Substitutions in a minibinder against hippocalcin-like protein 1

The target is hippocalcin-like protein 1 from scallops (Pectinidae), a member of the EF-hand calcium sensor family.

Target sequence: MGNKSSLPSPRTMKELRAVLSDEYTNEEILGWFEQYKASLSRGESKLTMEAFIRVYSRLFEGEASNFAEQVFRVFDTDGNGVVDFKEFMMGIYVSGSPLEEDMKLDWAFKMYDMNGDGYITKDEMKFMFTSICRMTLAQISGNNSTPEELTDYFFERFDEDNDNRISNKEFVSRARNHREIIHMLEINPCPDD

Its site is a broad, largely nonpolar groove formed by helices, bordered by loops and the C-terminal tail. The binder has 85 residues in three helices.

Starting binder: MSDEEFSKEEFRREYREFRRLKRELFRRAAERGDDELAEESAAAFLAHEGISIASKLAVLAGDPAEQLRIVKRFKEEIERALREQ

Predicted starting complex, target first:
Amino acid sequence: MGNKSSLPSPRTMKELRAVLSDEYTNEEILGWFEQYKASLSRGESKLTMEAFIRVYSRLFEGEASNFAEQVFRVFDTDGNGVVDFKEFMMGIYVSGSPLEEDMKLDWAFKMYDMNGDGYITKDEMKFMFTSICRMTLAQISGNNSTPEELTDYFFERFDEDNDNRISNKEFVSRARNHREIIHMLEINPCPDD
Amino acid sequence: MSDEEFSKEEFRREYREFRRLKRELFRRAAERGDDELAEESAAAFLAHEGISIASKLAVLAGDPAEQLRIVKRFKEEIERALREQ
């Protein structure tokens, strides 16, 4: 019956408390650990990419694997091919908490920066928009209706030096200067969050 | 009020309810020690990024109806999981 660790390692708890103590009690962190363990595939000790694909495929009508892989990559901060409990909690914290605008924008930037080099290229952004359209089965009806058109729209506004890539600094700076983009990136409009 | 403005207001309402339901799932999973419910709760939190990104792109494309559809579907899945308990 005790085939899963009953507690996170002391090192993991120390690291999580250093970052999360203002948002989560120890009891809440341990509650998340139980949910993390419940999400593991039988025989595995850490979350895999297949677990993320399963979640997104259940919740969206279309083809979710490409998008789910990118979410997994952002959670898997050390790039070792699995998401341990620390990475899981950090991802939950960043995505679910009323954080500073800059931290949310940085998380969003990482979703588009597929190779992690600090720049978003047009190809990377188009891949992400395509992945989302395939996942949602969106037939988007606005002025920027294809992944390529959306990419061009975004780069026109964010690529300040016209080098066909967007740095993290450009992304954050331009988002701050455009209220419609700020609204879009801050999905939590409720004051009690 | 325009269709875009209406959809933004409805989106905020649905997103707020989605977050409330996420917290309810977490609380019930913690109270019951039910692995299946705990898995559903973790799934809801993992999917949050997908909903956030997808809804943001719908806004960029000028399609607020699609933004709303995405959030409503996810909210309905959580409601189903809660009813089965």

All structures and outcomes here are model predictions, and experiments could show otherwise. Each round modifies the baseline, the best design so far, and substitutions always refer to the binder.

Round 1. R16F with R23M, both in helix 1, leaves a much weaker predicted binder. R16 rests against target C190 in the baseline, while R23 has no stable partner. The variant cannot be placed reliably, so its contacts offer no explanation. Neither substitution is kept.

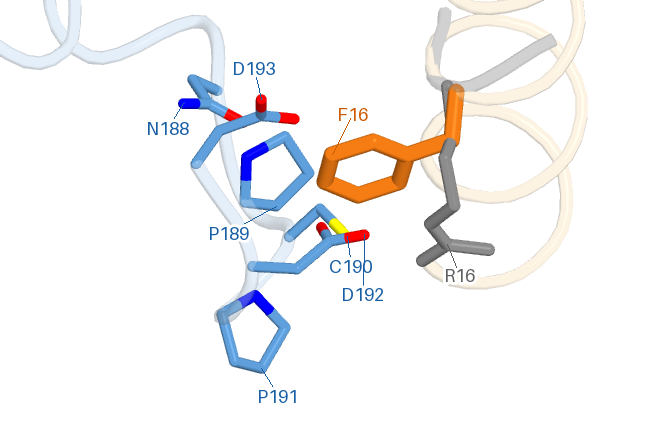
R16F overlaid on the earlier pose beside target N188 to D193, with the old side chain gray, the new one orange and target residues blue. Throughout, dashed lines are the polar contacts of just the one model drawn; some don't hold up in repeat predictions, and the text doesn't count them.

Round 2. Against the baseline, F11Y with R19N likely loses on binding. In helix 1, F11 makes no consistent contact, while R19 hydrogen-bonds to target N188 and forms a salt bridge with target D193. Asparagine cannot supply that charge, but the variant's pose is uncertain and the cause unresolved. The baseline stands.

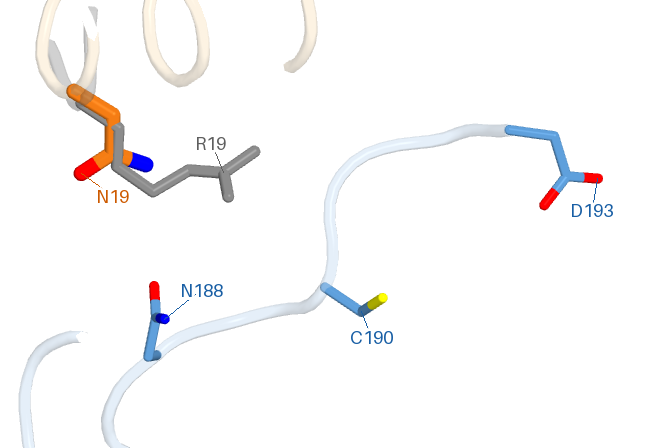
R19N near target N188, C190 and D193.

Round 3. There is reason to expect that A47W makes binding much weaker. A47, in helix 2, only grazes target Y56 and L59. No dependable pose emerges for the variant; plausibly, tryptophan is too large for the gap. Alanine stays.

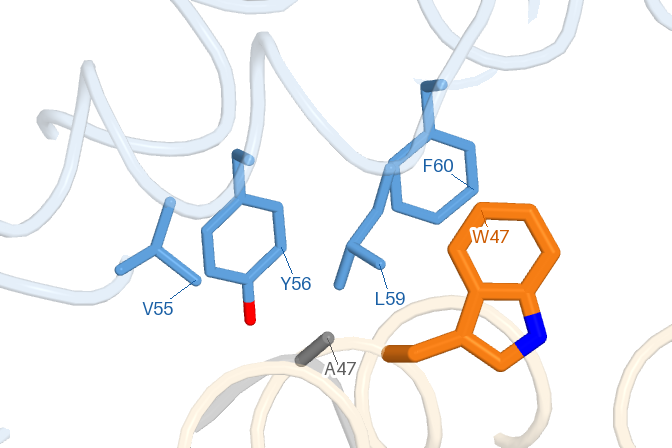
A47W beside target V55, Y56, L59 and F60.

Round 4. Relative to the baseline, K56R with V59E, both in helix 2, strengthens the predicted association. K56 lies against target M184 and L185, hydrogen-bonding to the L185 backbone. R56 stays against M184 and bonds instead to the backbone of target H183 and P189, while E59 gives up valine's contact with M184. Arginine's branched hydrogen-bond donors may suit this stretch, though the two effects cannot be separated. Both enter the baseline.

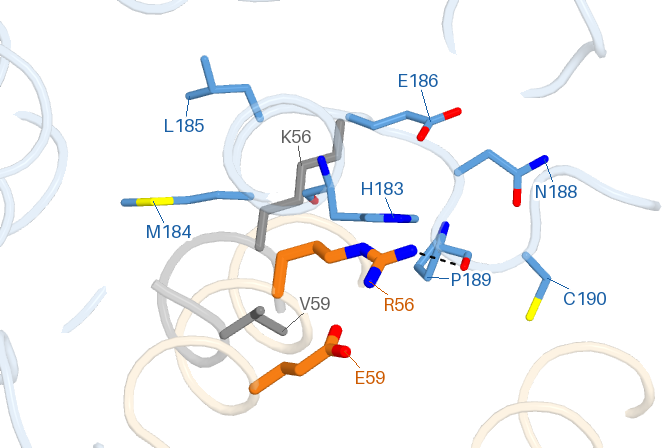
K56R and V59E near target H183, M184, L185 and P189.

Round 5. I53Q yields a much stronger binder in the prediction. I53, in helix 2, sits against target F67 and I132. Glutamine keeps the F67 contact and adds a hydrogen bond to target Y112. The gain plausibly comes from giving that hydroxyl a partner in otherwise oily surroundings. Q53 is carried forward.

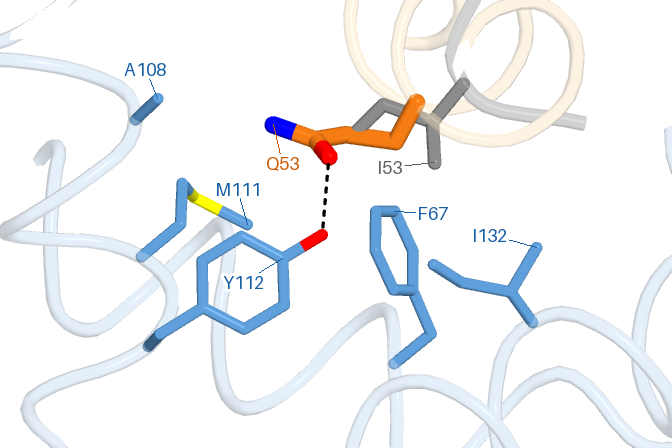
I53Q among target F67, M111, Y112 and I132.

Round 6. E49I with A81I likely beats the baseline on binding. E49, in helix 2, touches target V71, W107 and M111 and hydrogen-bonds to target S95 and W107. Isoleucine gives up those bonds but reaches target F67 and F75, probably sparing the cost of burying a charge. In helix 3, I81 brushes target L59, where alanine had no lasting contact. The pair shares the credit and is kept.

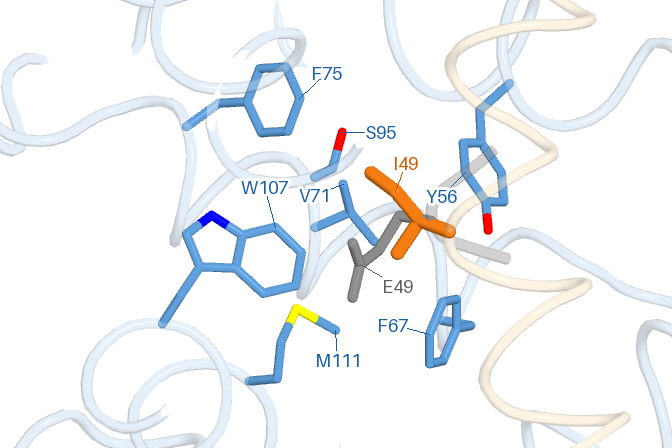
E49I among target F67, V71, F75, S95 and W107.

Round 7. R19N, now alone, is expected to make binding neither stronger nor weaker. In this baseline R19 hydrogen-bonds to the backbone of target C190, and asparagine does the same. That may explain the tie, though it does not settle round 2, which used a different baseline. R19 remains.

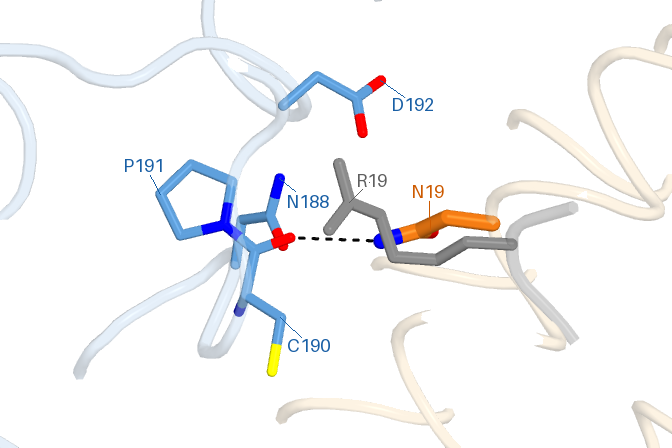
R19N near target N188, C190, P191 and D192.

Round 8. A38L with F74Y leaves the predicted association essentially unaltered. In helix 2, leucine extends alanine's contact with target Q35 to target E34 and A38. In helix 3, tyrosine keeps phenylalanine's contact with target F60 but trades target L59 for T136. The added surface brings no evident benefit, and neither is adopted.

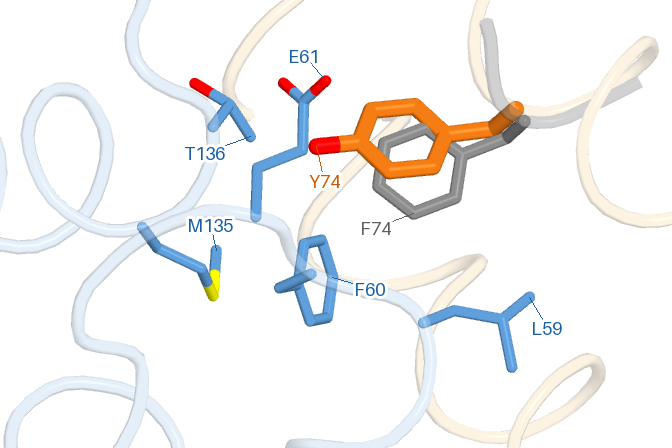
F74Y near target L59, F60, M135 and T136.

Round 9. Y15E gives an equally good binder, by prediction. Y15, in helix 1, leans on target P189 and C190, whereas glutamate only skims P189. This ring's contact with the tail therefore seems dispensable. The baseline is unchanged.

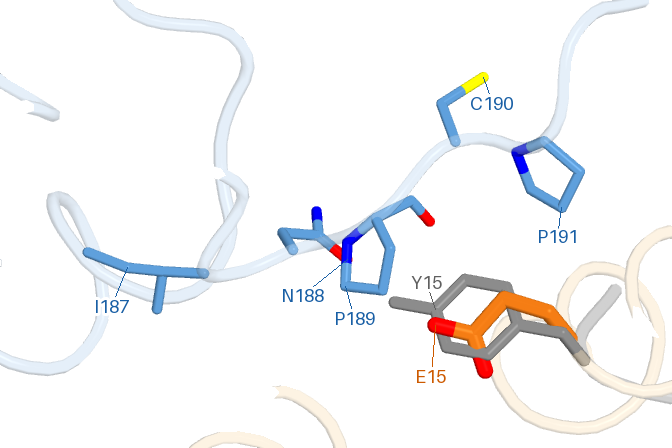
Y15E beside target P189 and C190.

Round 10. Against the baseline, S41G likely loses on binding. S41, in helix 2, hydrogen-bonds to target Q35, which glycine hardly reaches. The missing hydroxyl and glycine's tendency to loosen helices could both contribute. Serine stays.

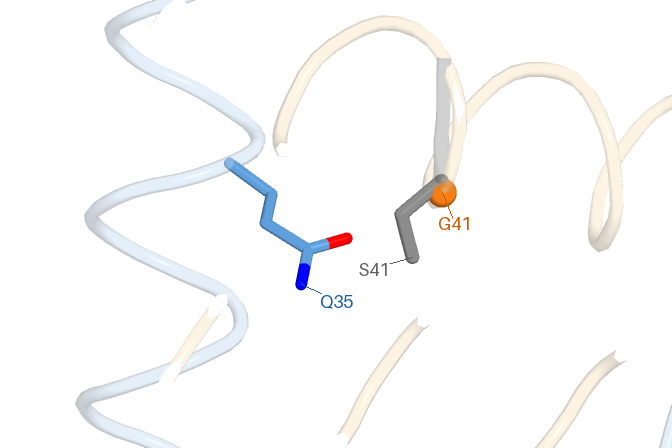
S41G next to target Q35.

Round 11. I49P with E66R is expected to make binding far weaker. Proline retains target V71 and F75 but loses isoleucine's contacts with target F67, S95 and W107, and may distort helix 2. In helix 3, E66 lies along target A138 to I140 and bonds to the Q139 backbone; arginine bonds instead to the backbone of target T136 and L137. Either could be responsible, and both are dropped.

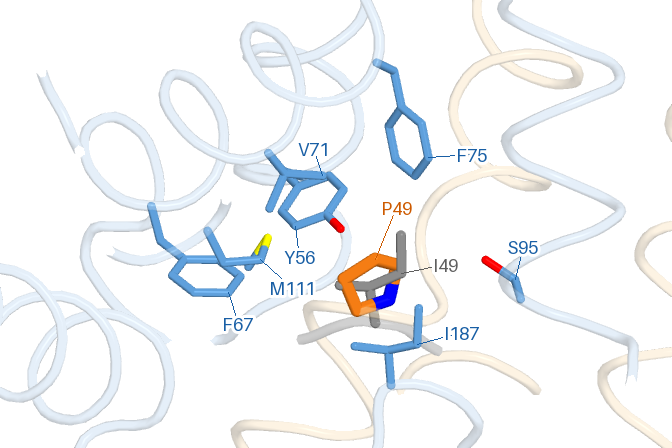
I49P among target F67, V71, F75 and S95.

Round 12. Relative to the baseline, F45Y with E77K does not appreciably alter the modelled association. Either ring at position 45, in helix 2, rests on target W32. In helix 3, E77 scarcely meets target L59, while lysine forms a salt bridge with target E61. Binder R73 loses its packing against E61, so one contact may simply offset another. Neither is kept.

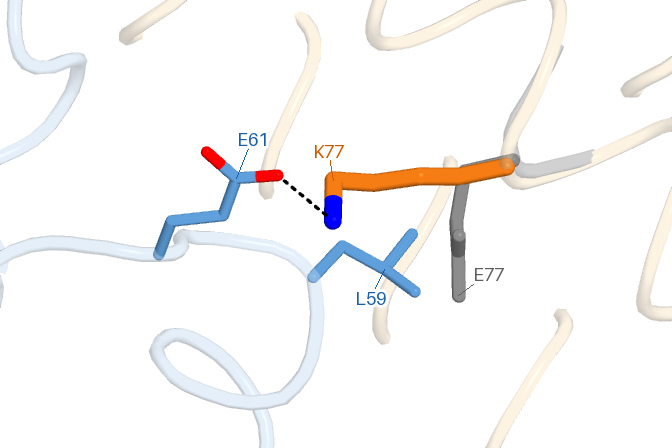
E77K near target L59 and E61.

Round 13. R73K leaves a binder predicted to be just as good. Both side chains reach from helix 3 to form a salt bridge with target E61, suggesting that either positive group serves. R73 remains.

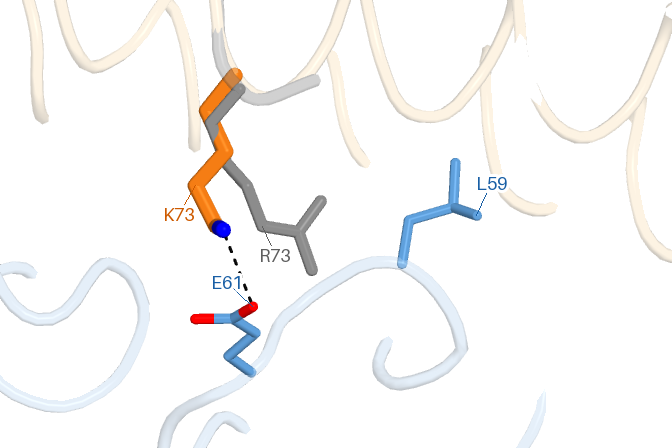
R73K near target L59 and E61.

Round 14. F45Y with F74Y likely ties with the baseline on binding. Y45 keeps the contact with target W32 and adds target I92; Y74 keeps target F60 and loses L59. As in rounds 8 and 12, these aromatic positions seem to tolerate a hydroxyl. The baseline stands.

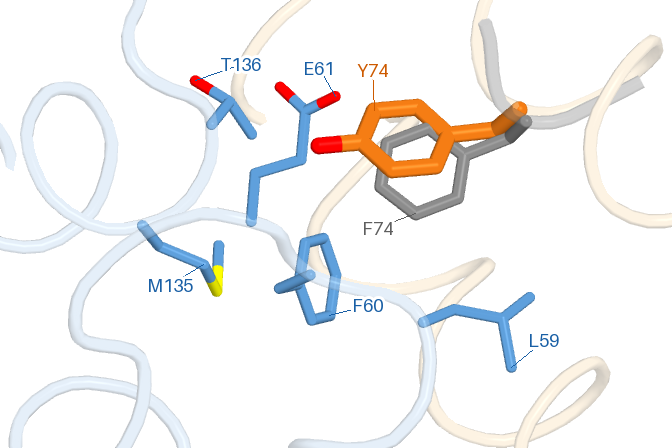
F74Y beside target L59, F60 and T136.

Round 15. There is reason to expect that A38T with S52V, both in helix 2, makes binding much weaker. Threonine keeps alanine's contact with target Q35 and adds target A38. Valine still touches target I187 and gains P189, but cannot make serine's hydrogen bond to the I187 backbone. That loss may matter, as may introducing two beta-branched residues into a helix. Both are discarded.

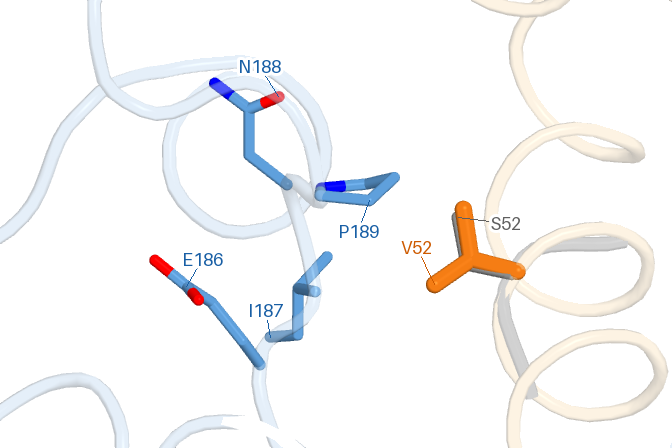
S52V near target E186, I187, N188 and P189.

Round 16. F26I with A42G greatly weakens the predicted association. F26, in helix 1, spans target E28, G31, W32 and Q35, while isoleucine reaches only W32. G42 keeps alanine's backbone hydrogen bond to Q35 but may destabilize helix 2. The lost ring is a plausible cause, though not an isolated one. Neither is kept.

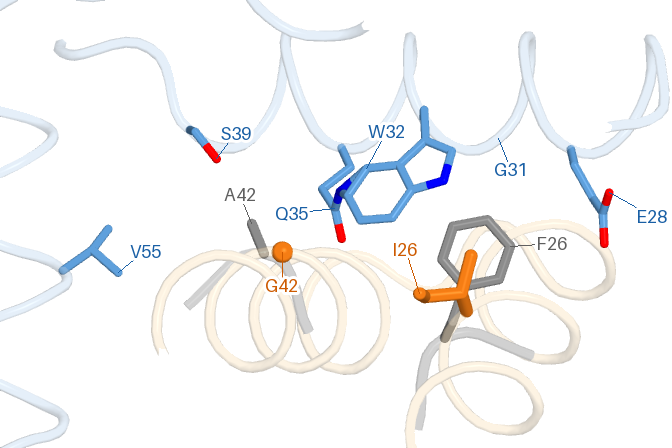
F26I and A42G near target E28, G31, W32 and Q35.

The best design is the one from round 6, carrying E49I, I53Q, K56R, V59E and A81I. It is predicted to bind far better than the start, with a confidently modelled interface.

Final binder: MSDEEFSKEEFRREYREFRRLKRELFRRAAERGDDELAEESAAAFLAHIGISQASRLAELAGDPAEQLRIVKRFKEEIERILREQ

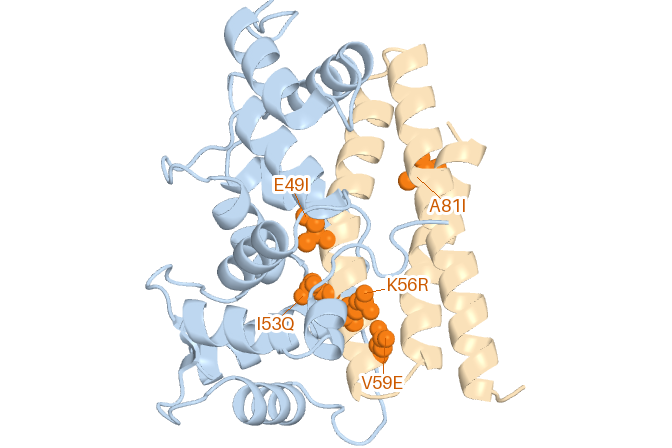
The final complex, with the target pale blue, the binder pale orange and side chains that differ from the start as orange spheres.

The predictions favor a binder whose helix 2 fills the groove with nonpolar side chains. I49 meets target F67, V71, F75 and W107. L46, L57 and L60, never varied here, sit against target aromatics including F52, F129 and Y153. Aromatic rings at binder 26, 45 and 74 cover target W32 and F60, with tyrosine tolerated at the latter two.

They also favor well-placed polar groups. The clearest cases are glutamine at 53, facing target Y112, and serine at 41, facing target Q35. Evidence for R56 and S52, which bond to the target backbone at H183 and I187, comes only from paired substitutions. Binder positions 15 and 19 look permissive, and either arginine or lysine suits 73.

The models argue against a bulky ring at 47 and glycine at 41. With less certainty, they disfavor a charge or proline at 49, valine at 52, glycine at 42 and removing the ring at 26.